Reshaping a nanobody against mycothiol acetyltransferase

The surface this nanobody covers on mycothiol acetyltransferase runs from a helical patch across several strands and their adjoining loops, mixing aromatic, aliphatic and charged side chains. All structures and outcomes here are computed, with each effect judged at a predicted interface rather than measured.

The target: MSAEAQSEIIVRPVRDVDAEALGRVHAQCWHETYDHLISKAALEKVSPRRMAELWTHWAAQGPEFKMSVALVDREIVGFVGSGPARDKDAPAFRELYFIYLLDALHGTGIGQKLFDAAVEKDEPLYLWVAEDNPRAHRFYTRNGFALDGATHTEPFLGETLTEVRFVRS

The starting binder: QVQLVESGGGLVQAGGSLRLSCAASGYTISSYSMGWYRQAPGKERELVAGIDYIIDSTYYADSVKGRFTISRDNAKNTVYLQMNSLKPEDTAVYYCAARDINRPAAAYWGQGTQVTVSS

Predicted structure:
Amino acid sequence: MSAEAQSEIIVRPVRDVDAEALGRVHAQCWHETYDHLISKAALEKVSPRRMAELWTHWAAQGPEFKMSVALVDREIVGFVGSGPARDKDAPAFRELYFIYLLDALHGTGIGQKLFDAAVEKDEPLYLWVAEDNPRAHRFYTRNGFALDGATHTEPFLGETLTEVRFVRS
Amino acid sequence: QVQLVESGGGLVQAGGSLRLSCAASGYTISSYSMGWYRQAPGKERELVAGIDYIIDSTYYADSVKGRFTISRDNAKNTVYLQMNSLKPEDTAVYYCAARDINRPAAAYWGQGTQVTVSS
């Protein structure tokens, strides 16, 4: 082969046909992200099929919601979503709802490509992230976010999760 | 865009029953985690019962186990809290809340319905 074969990396908007794959990737990303915060028993109950049903609804949202997937060799490996702020006293008008990437793909630049698809350069926004997630904290700090001191502890998967807020002005 | 409206509160004698309803508009309840919270005067709001769509499970506070039952009717887009064997200490404003699974914190709240249990 005169040229080296390379993995094809594509970031594109979510389509409704992505729902089944997104359900599987979303569930797997929850296992990888929360395995030290949520019991194995609770995580094992997470249903990829039920998550796929939710993605059917989310894929149909309007243009103010920016939702994209990352593909490597035609397989979905991560996803991102942003849109209008959902908190009553939000510190910005836009919120990063989620960004997930399978553990095997971290450190490859794909996370940055996903982020850039959902967030404009220098766009003010905020997000909530698990307090005990140092990889995500470093990623957000690198992208201009800082902790603003807000925190909450809420029910998650029949247990609780403590989150902290990052803001980018 | 998303609204939750509680109903079914009122005055009831100790030992009686009430059924609270939470009607949702702007989203499908079968796709979200739902919870009932209550707040008595001078006390913090507490989670009473929850139903988690993703893990198909229910949660109850110890103070209400065996007396309260959370359920949903997807056809009516409504979540219920059946409250039996009511006690004066159950007196509170009861709130329905929906949690978007993309963010664990509750994102949508109803305005509340008063439950008063007389002795």

Numbering is sequential along each chain, without an antibody scheme. Initially, the binder's CDR2 loop lies against the target's Lys45 to Leu54, while CDR3 reaches from the target's Trp58 to Glu163. Each trial modifies the current lead, the best design so far. Changed residues are always the binder's, and the residues they contact are the target's.

Is predicted binding worse or better with D52A and A105L? Worse. Asp52 only grazes Leu157 and Gly158, and Ala105 rests on His152. With both replaced, no reliable pose emerges, so neither change can be singled out.

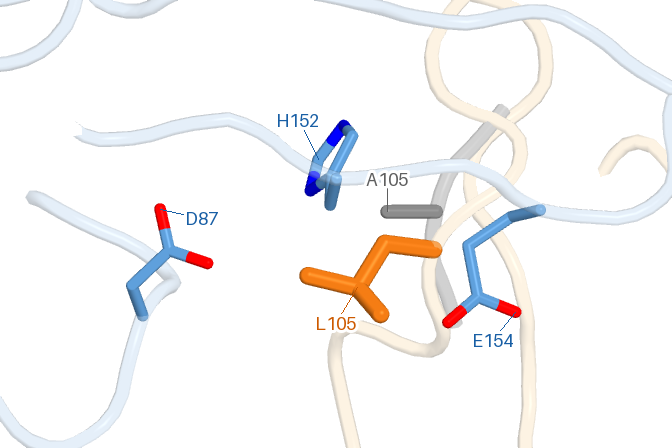
A105L near the target's Asp87, His152 and Glu154, with the old side chain gray, the new one orange and target residues blue. These views use one predicted model apiece and draw its polar contacts as dashes; a bond that most other predictions lack is treated as absent in the text.

Which direction does the predicted affinity move with S31L? Upward, and this becomes the current lead. Ser31 in CDR1 just brushes Leu54, and leucine finds no lasting partner, so its own contacts do not explain the gain. The pose shifts, bringing the binder's Tyr27 against the target's Phe65 and Pro84.

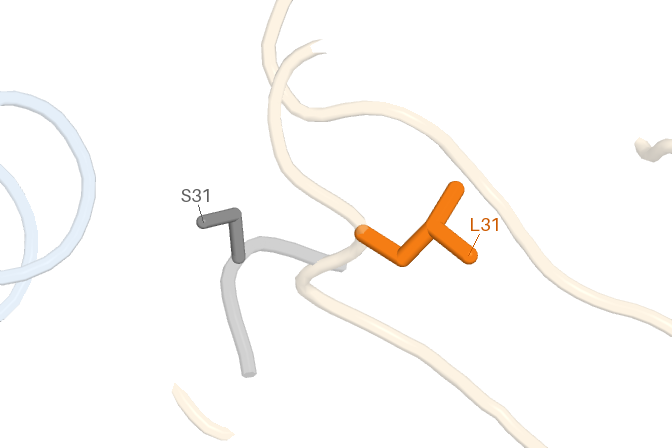
S31L, with the old binder laid onto the new pose and no target residue close enough to draw.

Is N102S expected to increase affinity? Yes, and it is carried forward. Asn102 in CDR3 lies against Trp58 and Phe98. Serine keeps Phe98, meets Tyr97 and hydrogen-bonds to Arg86, suggesting that a small hydroxyl group suits this spot among the aromatic rings.

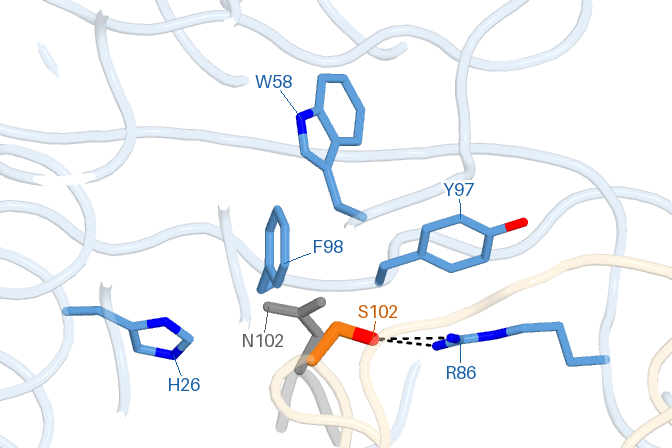
N102S among the target's His26, Trp58, Arg86, Tyr97 and Phe98.

Is modelled binding worse or better with A107S? Neither; it is about the same, and the current lead stays. Ala107 has no stable partner, whereas serine hydrogen-bonds to Glu154. That bond may merely replace one with water.

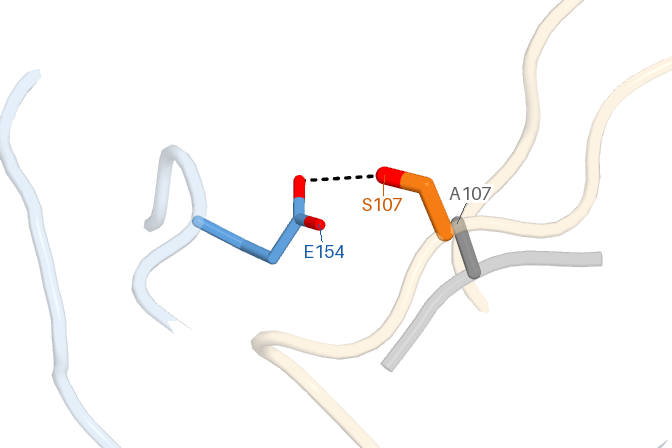
A107S beside the target's Glu154.

Which way does the computed affinity move with P104V? Downward. Pro104 touches Phe156. Valine adds Glu154, Leu161 and Glu163, plus a backbone hydrogen bond to Glu163. However, the pose shifts and CDR1 loses its contacts with the target's Phe65 and Trp30, which may offset the local gains.

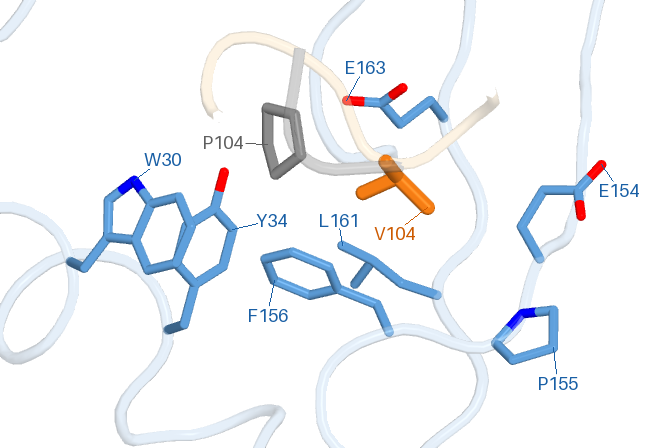
P104V with the target's Glu154, Phe156, Leu161 and Glu163.

Is P104V together with A105R expected to increase affinity? Yes, and both enter the current lead. The pose shifts, and valine makes the contacts just described. Where Ala105 rests on Leu161 and Glu163, arginine forms salt bridges with Asp87 and Asp89, lies along Trp128 and His152, and makes a backbone hydrogen bond to Glu163. Since valine alone fares worse, arginine makes the difference, probably by reaching the acidic loop.

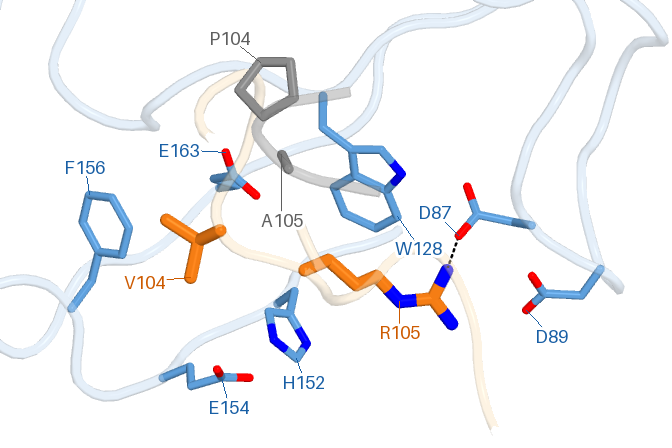
A105R and P104V, the old binder laid onto the new pose, near the target's Asp87, Asp89, Trp128 and Glu163.

Is predicted binding worse or better with I29P and R99N? Worse. Proline touches His57, where Ile29 has no firm contact, but Asn99 loses arginine's salt bridge to Glu154. The binder's Leu31 also leaves the target's Glu53 and His57. Either change could be responsible.

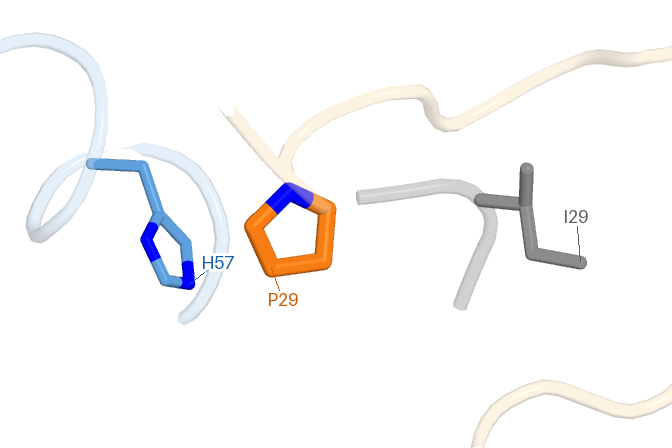
I29P beside the target's His57, with the old binder laid onto the new pose.

Where does the predicted affinity go with R99N and A107S? Downward. The bridge to Glu154 again disappears, and Ser107 only skims Arg86, against which alanine now sits. Because A107S makes little difference in an earlier lead, losing the arginine is the likelier cause.

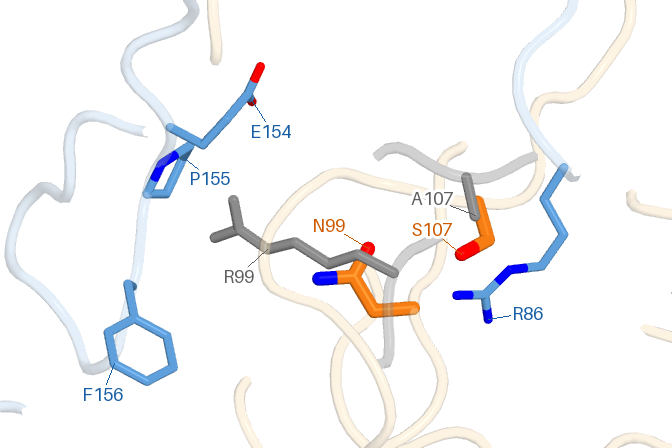
A107S and R99N near the target's Arg86, Glu154, Pro155 and Phe156.

Is R105M expected to increase affinity? No; a large decrease is expected. Methionine retains the packing on Trp128 and His152 but loses both salt bridges and the backbone bond to Glu163. A long side chain apparently needs a positive tip to exploit this site.

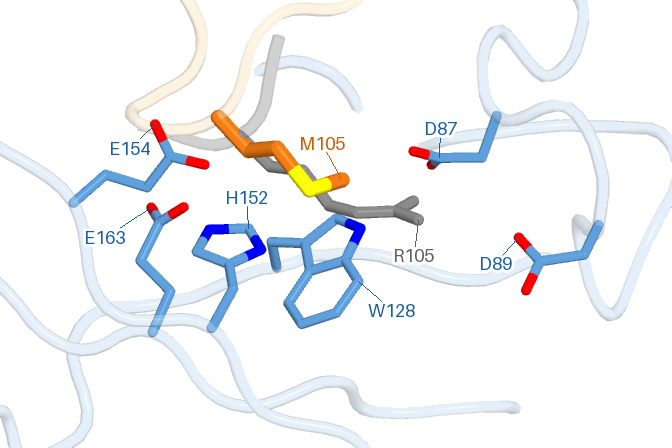
R105M with the target's Asp87, Asp89, Trp128, His152 and Glu163.

Is computed binding worse or better with Y32F? Neither; it is essentially unchanged, and tyrosine stays. Phenylalanine preserves the packing on Leu54 and His57 while dropping hydrogen bonds to His57 and Trp58, so the hydroxyl seems dispensable.

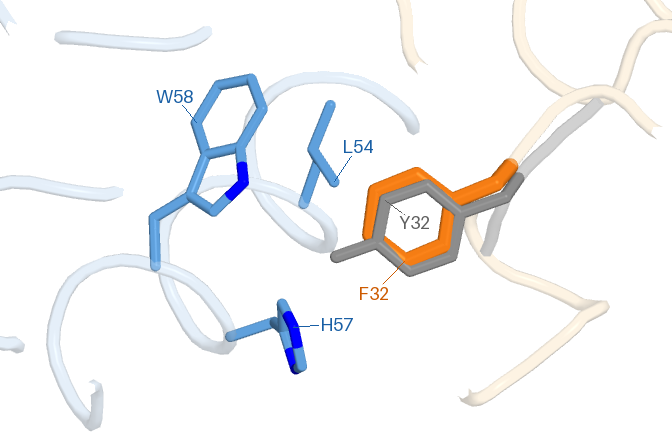
Y32F against the target's Leu54, His57 and Trp58.

Which direction does the modelled affinity move with Y53T and R105A? Downward. Tyr53 lies on Arg50, bonds to it through the backbone and hydrogen-bonds to Glu53, whereas threonine hardly reaches Arg50. Ala105 keeps only His152, giving up both aspartates. Two regions lose contacts at once, so their shares are uncertain.

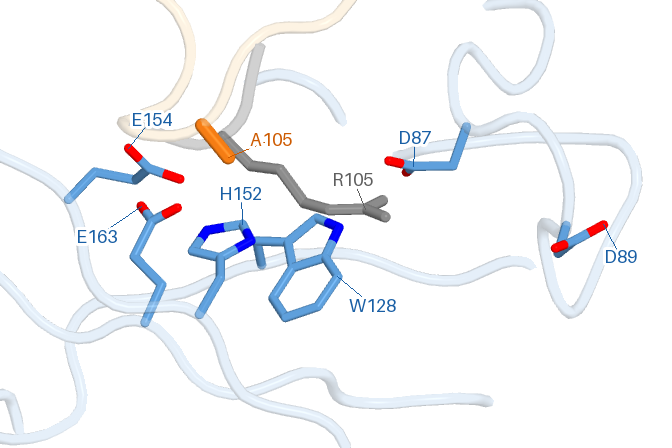
R105A near the target's Asp87, Asp89, Trp128 and His152.

Is S102Y expected to increase affinity? No; a decrease is expected. Tyrosine packs against His26, Trp58 and Phe98 but gives up Tyr97 and the hydrogen bond to Arg86. As with the original asparagine, a larger side chain seems to suit this position less well.

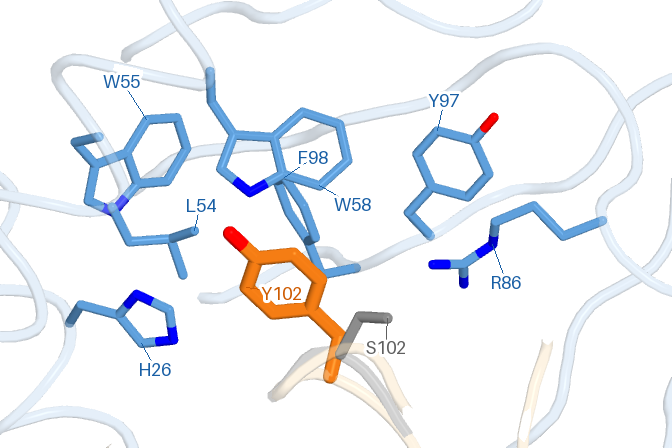
S102Y among the target's His26, Trp58, Arg86, Tyr97 and Phe98.

Is predicted binding worse or better with I54R? Much worse. The binder's Ile54 nestles against Arg50, Met51 and Leu54, with a hydrogen bond between its backbone and that of Ser47. Arginine abandons these for Trp30 and Phe156. A positive charge probably fits poorly in a greasy patch bordered by Arg50.

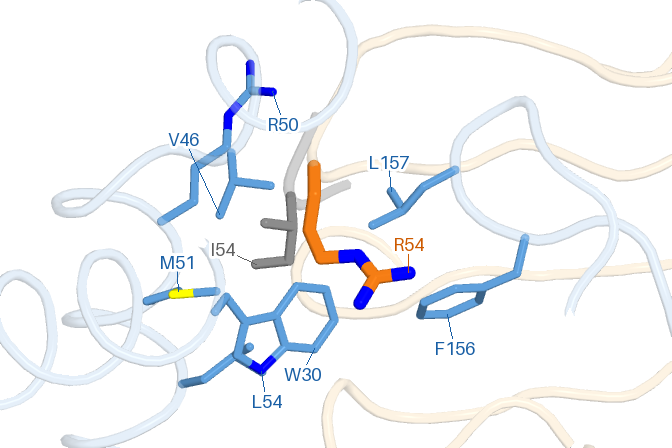
I54R with the target's Trp30, Arg50, Met51, Leu54 and Phe156.

Which way does the computed affinity move with Y59I? Downward. Tyr59 rests on Pro155, while isoleucine holds no consistent contact. Aromatic rings stack well on proline, and the shorter, branched side chain probably cannot substitute.

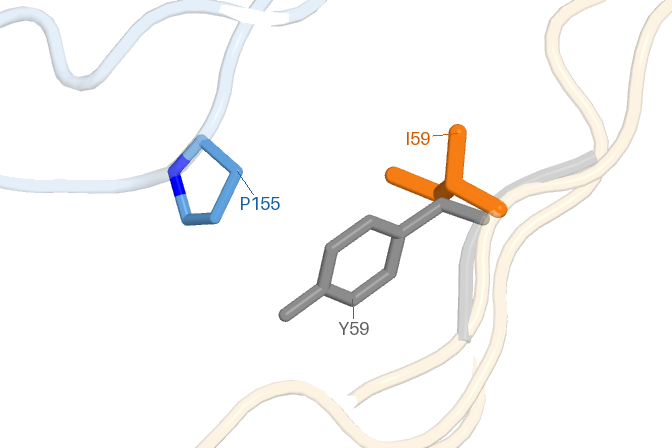
Y59I beside the target's Pro155.

Are D100L and V104P expected to increase affinity? No; a large decrease is expected. Asp100 touches Trp58 and forms a salt bridge with Arg86, whereas leucine merely leans on Arg86. Proline keeps Phe156, Leu161 and Glu163 as neighbors but loses Glu154 and, lacking an amide hydrogen, the backbone bond. Either loss could matter.

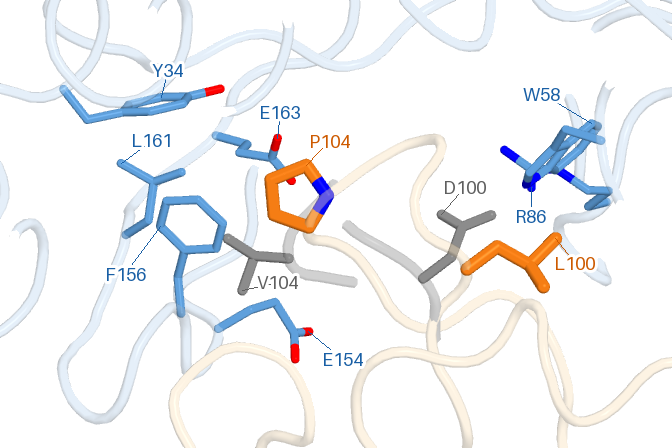
V104P and D100L near the target's Trp58, Arg86, Phe156 and Glu163.

Is modelled binding worse or better with R103Y and R105N? Far worse. Arg103, although close to the like-charged Arg86, bridges to Asp87 and Glu95 and lies on Trp128. Tyrosine instead meets Trp30, Glu154 and Phe156, while Asn105 retains only Trp128. The pose shifts, plausibly because both positive anchors are gone.

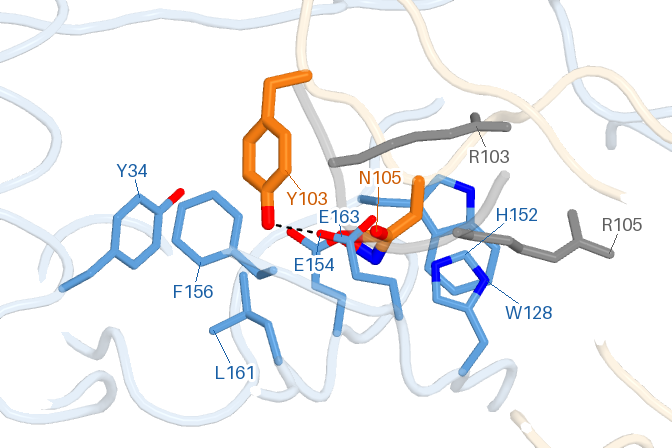
R105N and R103Y with the target's Trp128, His152, Glu154 and Phe156.

Where does the predicted affinity go with S102D and R105P? Sharply downward. Asp102 trades serine's bond to Arg86 for hydrogen bonds to the target's His26, Trp30 and Tyr100. Pro105 keeps Trp128 and His152 but loses the salt bridges and backbone bond, and the pose shifts. The result resembles R105M, so the aspartate's own effect is unclear.

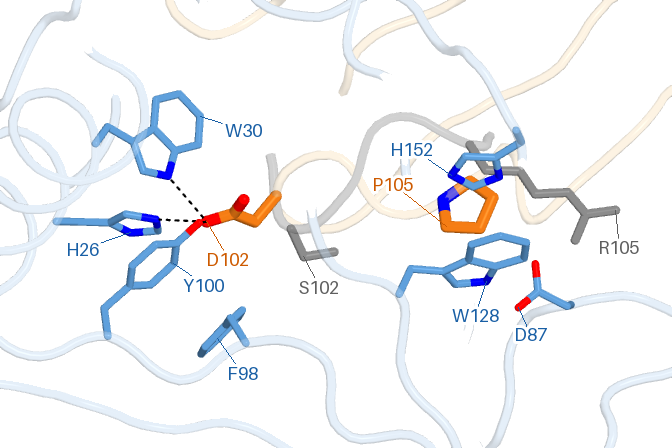
S102D and R105P among the target's His26, Trp30, Asp87, Tyr100 and Trp128.

The best design overall carries S31L, N102S, P104V and A105R. It is predicted to bind far better than the start, with a confidently modelled interface.

Its sequence: QVQLVESGGGLVQAGGSLRLSCAASGYTISLYSMGWYRQAPGKERELVAGIDYIIDSTYYADSVKGRFTISRDNAKNTVYLQMNSLKPEDTAVYYCAARDISRVRAAYWGQGTQVTVSS

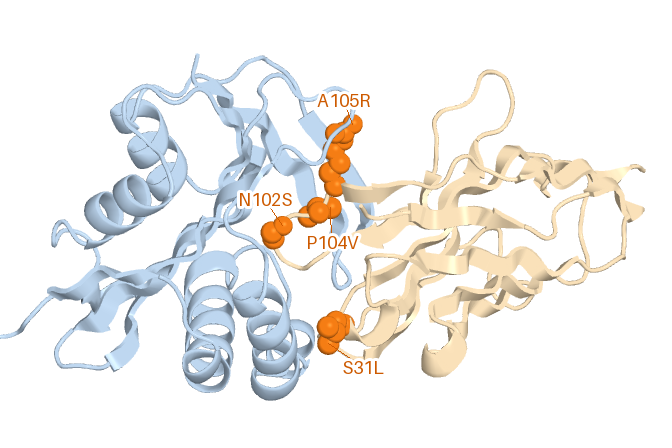
The final complex, target pale blue and binder pale orange, with side chains that differ from the start as orange spheres.

The predictions favor a CDR3 that matches the target's charges. The clearest case is arginine at binder position 105, reaching the target's Asp87 and Asp89. With less certainty, because they change only in pairs, they favor the binder's Arg103 against Asp87 and Glu95, Arg99 against Glu154, and Asp100 against Arg86. Binder position 102 does best with a small serine, and valine at 104 appears in a favored design only alongside Arg105.

Elsewhere, the predictions favor hydrophobic isoleucine at binder position 54 against the target's Met51 and Leu54, and tyrosine at 59 on the target's Pro155. Either tyrosine or phenylalanine serves at binder position 32, and leucine is preferred at 31, for unclear reasons. They argue against an uncharged residue at binder position 105, arginine at 54 and a bulky ring at 102, and against assuming that extra contacts alone make a better design.